# Nanobody variants against archaeal translation initiation factor 1A

A proline in the C-terminal tail of the target, archaeal translation initiation factor 1A, offers a small nonpolar ring at one side of the binding site. Nearby strands supply a leucine, an isoleucine and several polar side chains. All structures and binding outcomes here come from computation, and none from experiment.

Target sequence: MVKKPRVPQQTEFKVRLPNRNENEMFALAIQLMGATQIKAQCEDGKERMCRIKGTMKKKVWIRAGDVLIIRLWDWQKDRADIIWRYFGTQSEHLKRNGYLNNLPV

Starting nanobody sequence: QVQLQESGGGLVMTGGSLRLSCAVSGRTSWVYSMAWFRQAPGKEREFVSGMRLSDGSTYSADSVKDRFTISRDKTKNTVYLQMNSLKPEDTAVYYCAASPIILERFSLPPDDYKYWGQGTQVTVSS

Predicted starting complex, target first:
């Protein structure tokens, strides 16, 4: 098999990445806004109010400073759902590999 | 992508006043909180005063709260530290720091601040 001098491209298999075809992108949690929403700085440069889904809020604690994957609403692109929250070791890995260059991390 | 530049440090006599400035440039929309820290020789960097830029609320360490005031000029993207009634123990390098999140507590360790200025020396003589 070829290869594979492309070491950086092989690290994705350990960490979930945004699916760009589904309008997903990275975001940084800026402030918790009550029980169901988080203000986030998104990698496309926009600040958005993002929704925490009910099943997620019982299982995942999100804090300001966490790196997230968000998915934009199909009919209202200025809003999004939070679909993933990275642990600190995962976000450091993403940062070191250049995935988070458009976020203030 | 966020740059901080302090100015206004110098030598001042006990009882005097100084105003430090911190100019913010680059991606200024990434900055949600700002603070001043200081570090005297041989000591750890310590929190002095901070501000949430979202609502303008401020907090200062107990040792300086009656003498130092943090403020800002939104039109100049600049945050200030007014230091009055200076004492020799205020001698330190003063650093401006910024965070891309809204901090609930400003006195958290310096690692919670992502952007730092180069520091400006304040020396208070007897």
């Amino acid at each position: 098999m070829v290869k594979k001098p492309r070491v950086p491209q092989q690290t994705e298999f350990k960490v979930r990445l945004p699916n760009r075809n589904e309008n997903e992108m990275f975001a940084l949690a800026i402030q918790l806004m009550g029980a169901t929403q988080i203000k986030a700085q998104c990698e496309d440069g926009k600040e958005r109010m993002c929704r925490i889904k009910g099943t997620m809020k019982k299982k995942v604690w999100i804090r300001a400073g966490d790196v997230l994957i968000i998915r934009l609403w199909d009919w209202q692109k200025d809003r999004a759902d939070i679909i993933w929250r990275y642990f600190g070791t995962q976000s450091e890995h993403l940062k070191r590999n250049g995935y988070l260059n458009n976020l203030p991390v | 992508q966020v740059q901080l530049q302090e100015s206004g440090g110098g030598l001042v006599m006990t009882g005097g006043s100084l105003r430090l400035s911190c100019a913010v440039s680059g991606r200024t929309s990434w900055v949600y909180s700002m603070a001043w820290f200081r570090q005297a020789p041989g000591k750890e960097r310590e929190f002095v005063s901070g501000m949430r830029l979202s609502d303008g609320s401020t907090y200062s360490a107990d040792s300086v709260k009656d003498r130092f005031t943090i403020s800002r000029d939104k039109t100049k993207n600049t945050v200030y530290l007014q230091m009055n009634s200076l004492k020799p123990e205020d001698t330190a390098v003063y650093y401006c720091a910024a965070s891309p999140i809204i901090l609930e507590r400003f006195s958290l360790p310096p690692d919670d601040y992502k952007y730092w200025g180069q520091g400006t020396q304040v020396t208070v003589s007897s």

Residues are numbered sequentially along each chain, without an antibody numbering scheme. At the start, the nanobody's CDR1 lays Trp30 against the target's tail and Tyr32 against its strands. In CDR3, Pro100, Ile101 and Ile102 run across the target from Pro104 and Leu28 to Gln31, while Lys114 lies near the like-charged target Lys95. Every swap is made in the nanobody, and each variant is compared with the template, the leading design at that point.

## Tyrosine 32 to histidine

Swapping tyrosine 32 to histidine in CDR1 gives a better predicted binder. Tyr32 rests against target Ile30 and Glu47 and hydrogen-bonds to the glutamate. His32 keeps the Ile30 contact and the hydrogen bond but no longer presses against Glu47. The smaller ring may reach the carboxylate with less crowding. This variant becomes the template.

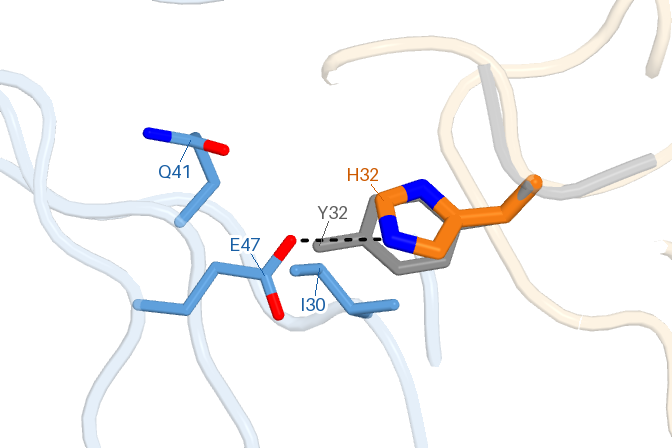
Tyrosine 32 to histidine beside target Ile30, Gln41 and Glu47, with the old side chain gray, the new one orange and target residues blue. The close-ups each come from a single predicted structure, whose polar contacts are dashed; the description keeps to bonds found in a majority of the models.

## Isoleucine 101 to phenylalanine

With isoleucine 101 changed to phenylalanine in CDR3, predicted affinity is far lower. In the template, Ile101 sits against target Ala64, whereas the variant cannot be placed reliably on the target. A broad, rigid ring may be too much for this spot, though there is no dependable structure to confirm a clash.

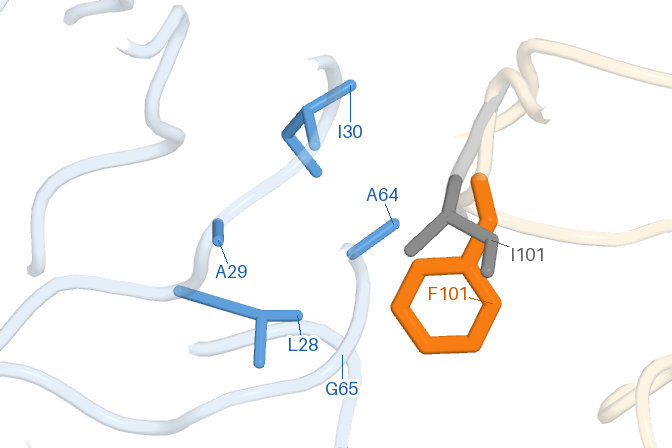
Isoleucine 101 to phenylalanine, with target Leu28, Ala29, Ile30, Ala64 and Gly65.

## Arginine 27 to leucine

The CDR1 swap of arginine 27 to leucine comes out behind in the prediction. Arg27 only grazes target Asn102, and Leu27 makes no lasting contact, although nanobody Ile101 picks up target Gly65. A long polar side chain may suit this edge better than a hydrophobic one, but so faint a contact explains little.

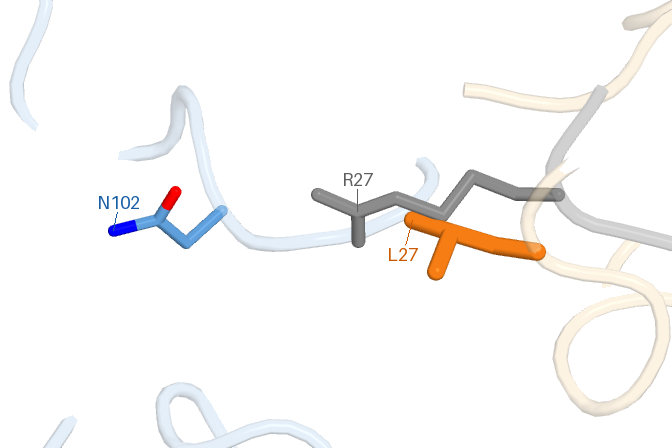
Arginine 27 to leucine near target Asn102.

## Tryptophan 30 to methionine

Changing tryptophan 30 to methionine, also in CDR1, is predicted to make binding much worse. The indole of Trp30 lies against target Gln41, Asn102, Leu103 and Pro104, bridging a strand and the tail. With Met30, the arrangement of the complex becomes uncertain. Methionine is hydrophobic too, but its thin, flexible chain probably cannot replace that broad face.

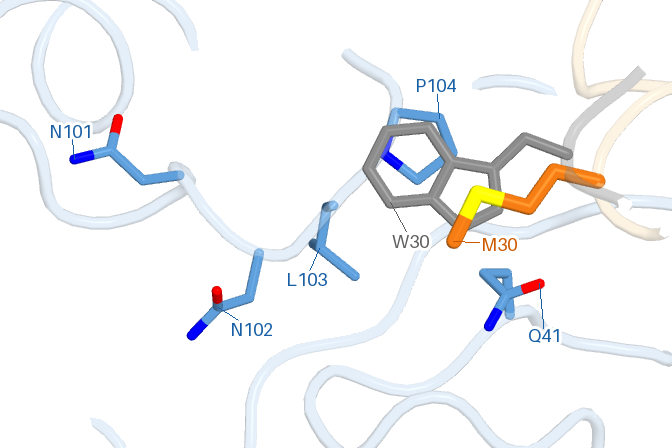
Tryptophan 30 to methionine, with target Gln41 and Asn101 through Pro104.

## Proline 100 to tyrosine

The variant taking proline 100 to tyrosine scores far below the template. Pro100, in CDR3, nestles against target Leu28 and Pro104, and the tyrosine variant yields no trustworthy binding geometry. The swap adds bulk and removes proline's restraint on the backbone, and either could unsettle the loop.

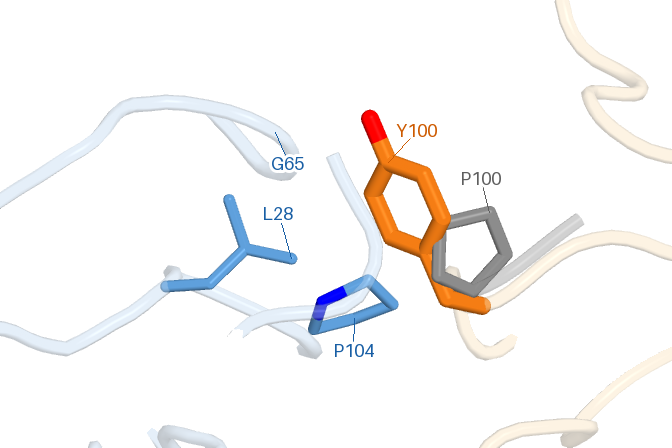
Proline 100 to tyrosine among target Leu28, Gly65 and Pro104.

## Tryptophan 30 to threonine

Swapping tryptophan 30 to threonine makes a far poorer predicted binder. In place of the indole's contacts with target Gln41 and the tail, there is no well-defined complex. A short, partly polar side chain presumably covers too little of this patch.

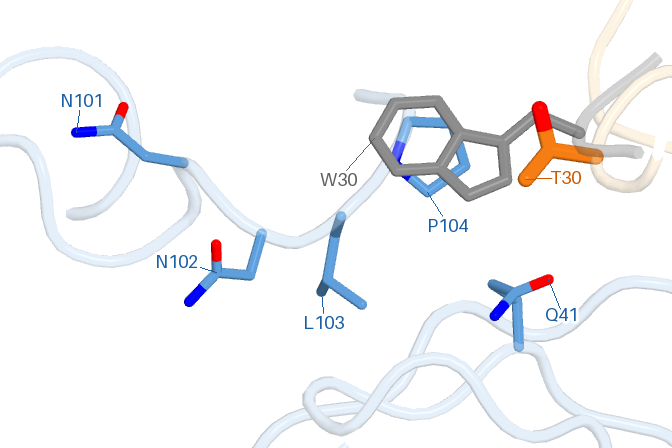
Tryptophan 30 to threonine, with target Gln41 and Asn101 through Pro104.

## Isoleucine 102 to valine

Predicted affinity is far higher after the CDR3 swap of isoleucine 102 to valine. Ile102 forms a backbone-to-backbone hydrogen bond with target Ile30 and leans on Ile30 and Gln31. Val102 retains the bond and the Gln31 contact while giving up the packing against Ile30.

The contacts alone do not account for so large a gain. Valine keeps the beta branching that favors an extended backbone, and having one carbon fewer may let the loop settle more comfortably along the target strand. Val102 joins His32 in the template.

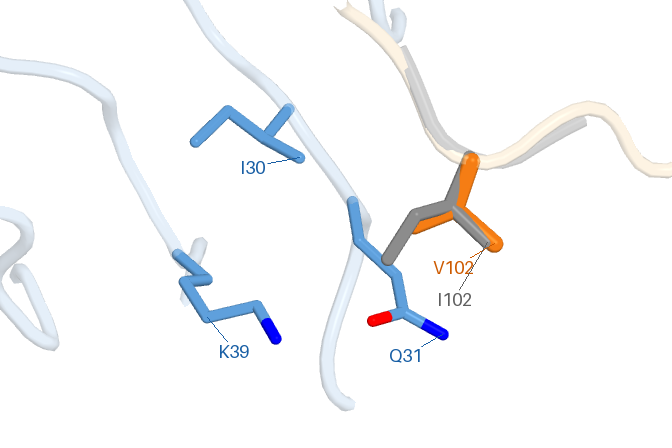
Isoleucine 102 to valine beside target Ile30, Gln31 and Lys39.

## Leucine 108 to threonine and tyrosine 115 to tryptophan

Two CDR3 swaps made together, leucine 108 to threonine and tyrosine 115 to tryptophan, come out ahead in the prediction. Position 108 has no persistent target contact with either residue. Tyr115 merely brushes target Pro104, whereas Trp115 lies against it, and aromatic faces generally pair well with proline rings.

Nanobody Lys114 also gains contact with Pro104 and a hydrogen bond to the backbone of target Val105, while coming close to the like charge of Lys95. Fuller coverage of the tail is a plausible reason for the gain, but neither swap is tested alone, so neither can take the credit. Both enter the template.

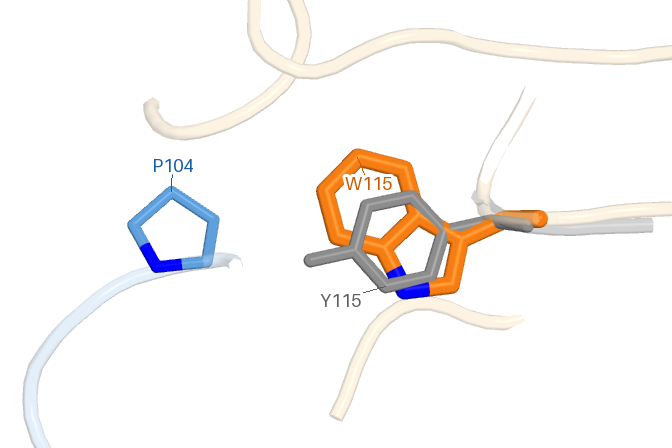
Tyrosine 115 to tryptophan next to target Pro104.

## Valine 102 to leucine

The variant with valine 102 changed to leucine is predicted to bind worse. Leu102 has the same backbone bond to target Ile30 and the same Gln31 contact as valine, and nanobody Ile101 adds target Gly65, so no lost contact explains the drop. Since valine outdoes both isoleucine and leucine, the position seems to prefer a compact side chain.

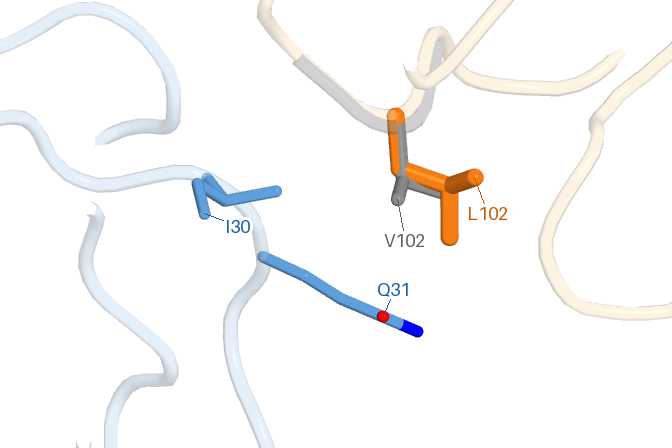
Valine 102 to leucine beside target Ile30 and Gln31.

## Serine 29 to threonine and proline 100 to serine

Combining serine 29 to threonine in CDR1 with proline 100 to serine in CDR3 lowers predicted affinity. Ser29 and Thr29 both just skim target Gln41 and Glu47. Ser100 stays against target Pro104 and hydrogen-bonds to its backbone, but lacks proline's contact with Leu28. That loss is a possible cause, though this variant cannot separate the two swaps.

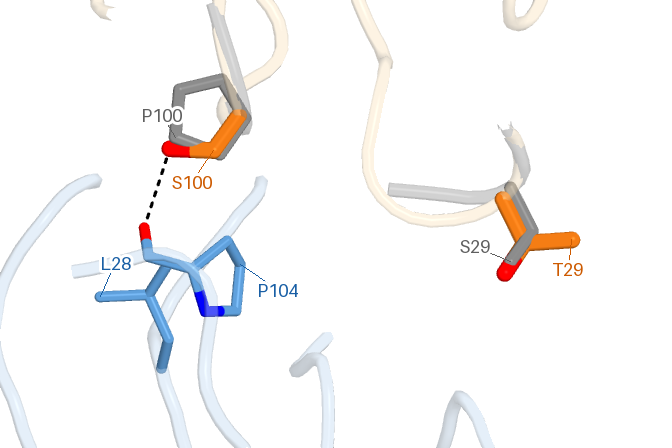
Proline 100 to serine and serine 29 to threonine, with target Leu28 and Pro104.

## Proline 100 to serine

On its own, proline 100 to serine scores below the template. Ser100 again trades target Leu28 for a hydrogen bond to the Pro104 backbone. Nanobody Lys114 also loses its bond to target Val105 and moves away from Lys95. This swap is thus enough to cause a decline, and the new hydrogen bond apparently does not repay the loss of a rigid, nonpolar ring.

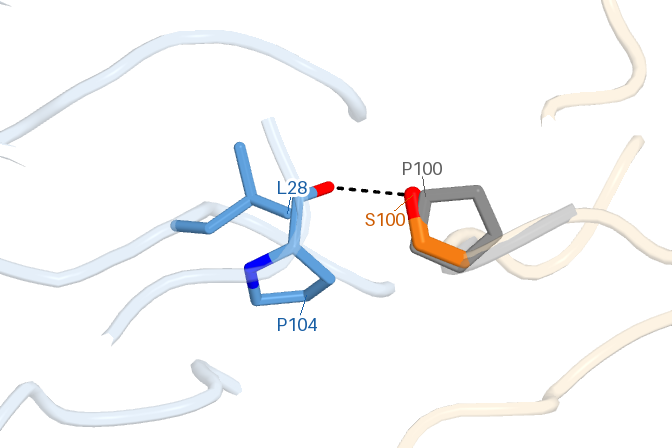
Proline 100 to serine near target Leu28 and Pro104.

## Tryptophan 115 to leucine

Swapping tryptophan 115 to leucine yields a poorer predicted binder. Trp115 covers target Pro104, while Leu115 has no consistent hold on the target. Elsewhere, nanobody Trp30 loses target Gln41, and Lys114 withdraws from Pro104 and Lys95. The large ring seems to support neighboring contacts as well as making its own.

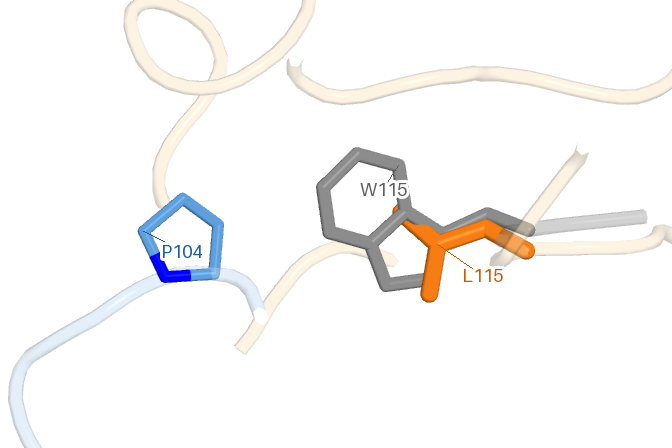
Tryptophan 115 to leucine next to target Pro104.

## Isoleucine 101 to proline

The swap of isoleucine 101 to proline falls far behind in the prediction. Ile101 here touches target Ile30 and Ala64, but the proline variant has no reliably modelled position on the target. A second proline directly after Pro100 may distort the backbone just before Val102 pairs with the target strand.

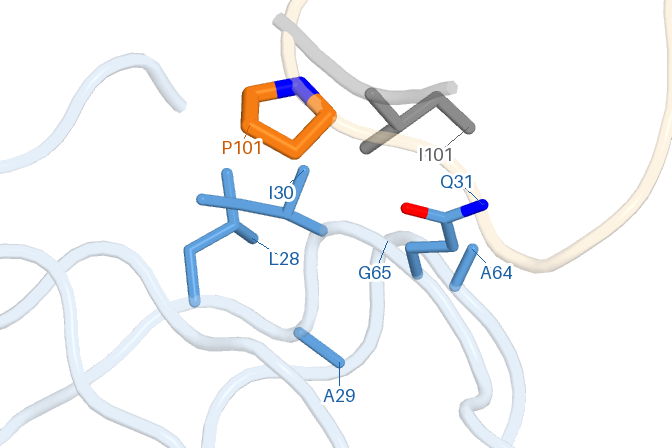
Isoleucine 101 to proline, laid onto the earlier design's pose, with target Leu28 through Gln31, Ala64 and Gly65.

## Serine 54 to leucine

Predicted affinity is lower with serine 54 changed to leucine in CDR2. Both residues make only glancing contact with target Gln31 and Lys39, so the contacts offer no clear cause. Leucine may simply place a greasy group in polar surroundings without burying it.

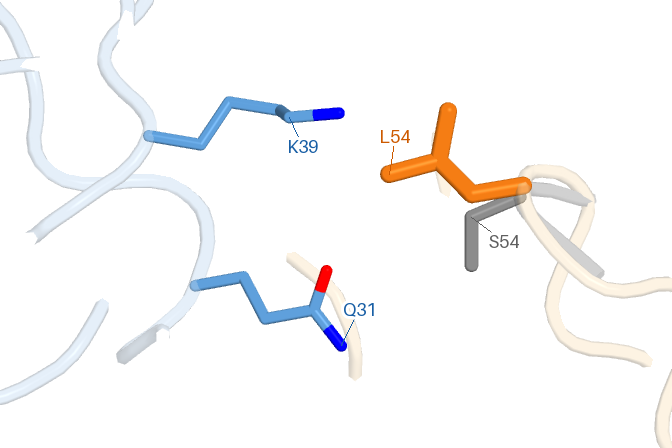
Serine 54 to leucine near target Gln31 and Lys39.

## Isoleucine 101 to leucine

Changing isoleucine 101 to leucine leaves predicted binding about level with the template. Leu101 preserves the contacts with target Ile30 and Ala64 and adds Gly65. An aliphatic side chain of this size appears to fit with either branching pattern. The template keeps isoleucine.

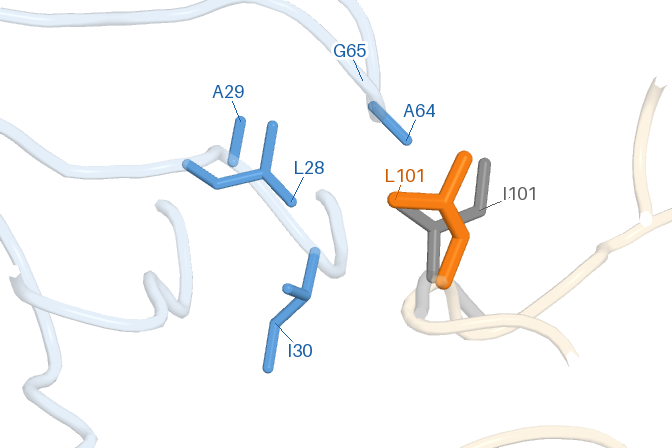
Isoleucine 101 to leucine, with target Leu28, Ala29, Ile30, Ala64 and Gly65.

## Tryptophan 30 to threonine on the current template

Made on the current template, tryptophan 30 to threonine is predicted to bind worse. Thr30 only just reaches target Gln41 and Pro104 and loses Asn102 and Leu103, while nanobody Ile101 gains target Gly65. The penalty is milder than before and the complex stays defined, perhaps because the intervening swaps help hold it in place.

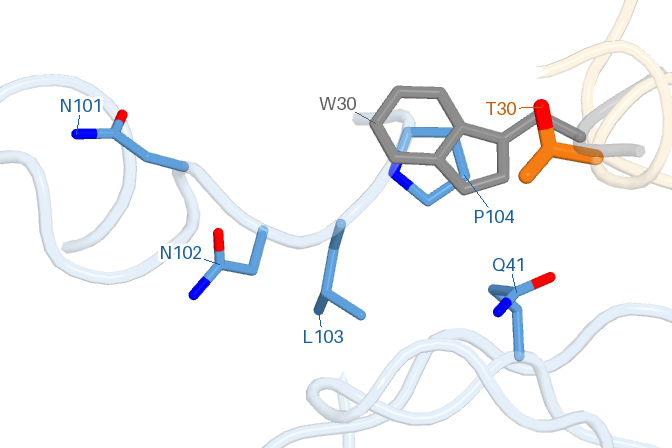
Tryptophan 30 to threonine, with target Gln41 and Asn101 through Pro104.

## The resulting design

The best design overall carries tyrosine 32 to histidine, isoleucine 102 to valine, leucine 108 to threonine and tyrosine 115 to tryptophan. It is predicted to bind far better than the starting nanobody, and its interface is modelled with confidence.

Final sequence: QVQLQESGGGLVMTGGSLRLSCAVSGRTSWVHSMAWFRQAPGKEREFVSGMRLSDGSTYSADSVKDRFTISRDKTKNTVYLQMNSLKPEDTAVYYCAASPIVLERFSTPPDDYKWWGQGTQVTVSS

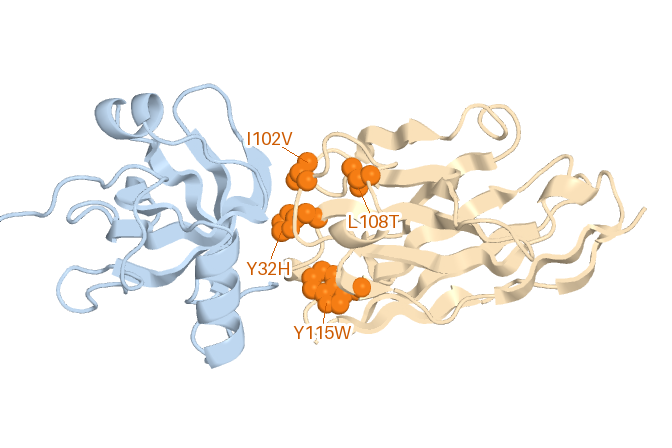
The whole final complex, with the target pale blue, the nanobody pale orange and side chains that differ from the start as orange spheres.

## What this target wants from a binder

The predictions favor surrounding target Pro104 with rings: the nanobody's Trp30, Pro100 and Trp115. Trp30 also reaches target Gln41, Pro100 reaches Leu28, and nanobody Lys114 hydrogen-bonds to the Val105 backbone despite the nearby Lys95.

Along the target's strands, they favor a compact valine at nanobody position 102, bonded backbone to backbone with Ile30. Position 101 suits isoleucine or leucine against target Ile30 and Ala64, and position 32 suits a histidine that hydrogen-bonds to target Glu47.

In the nanobody, the predictions argue against smaller nonaromatic residues at 30 and 115, tyrosine or serine at 100, phenylalanine or proline at 101, the larger aliphatics at 102, and leucine at the peripheral positions 27 and 54.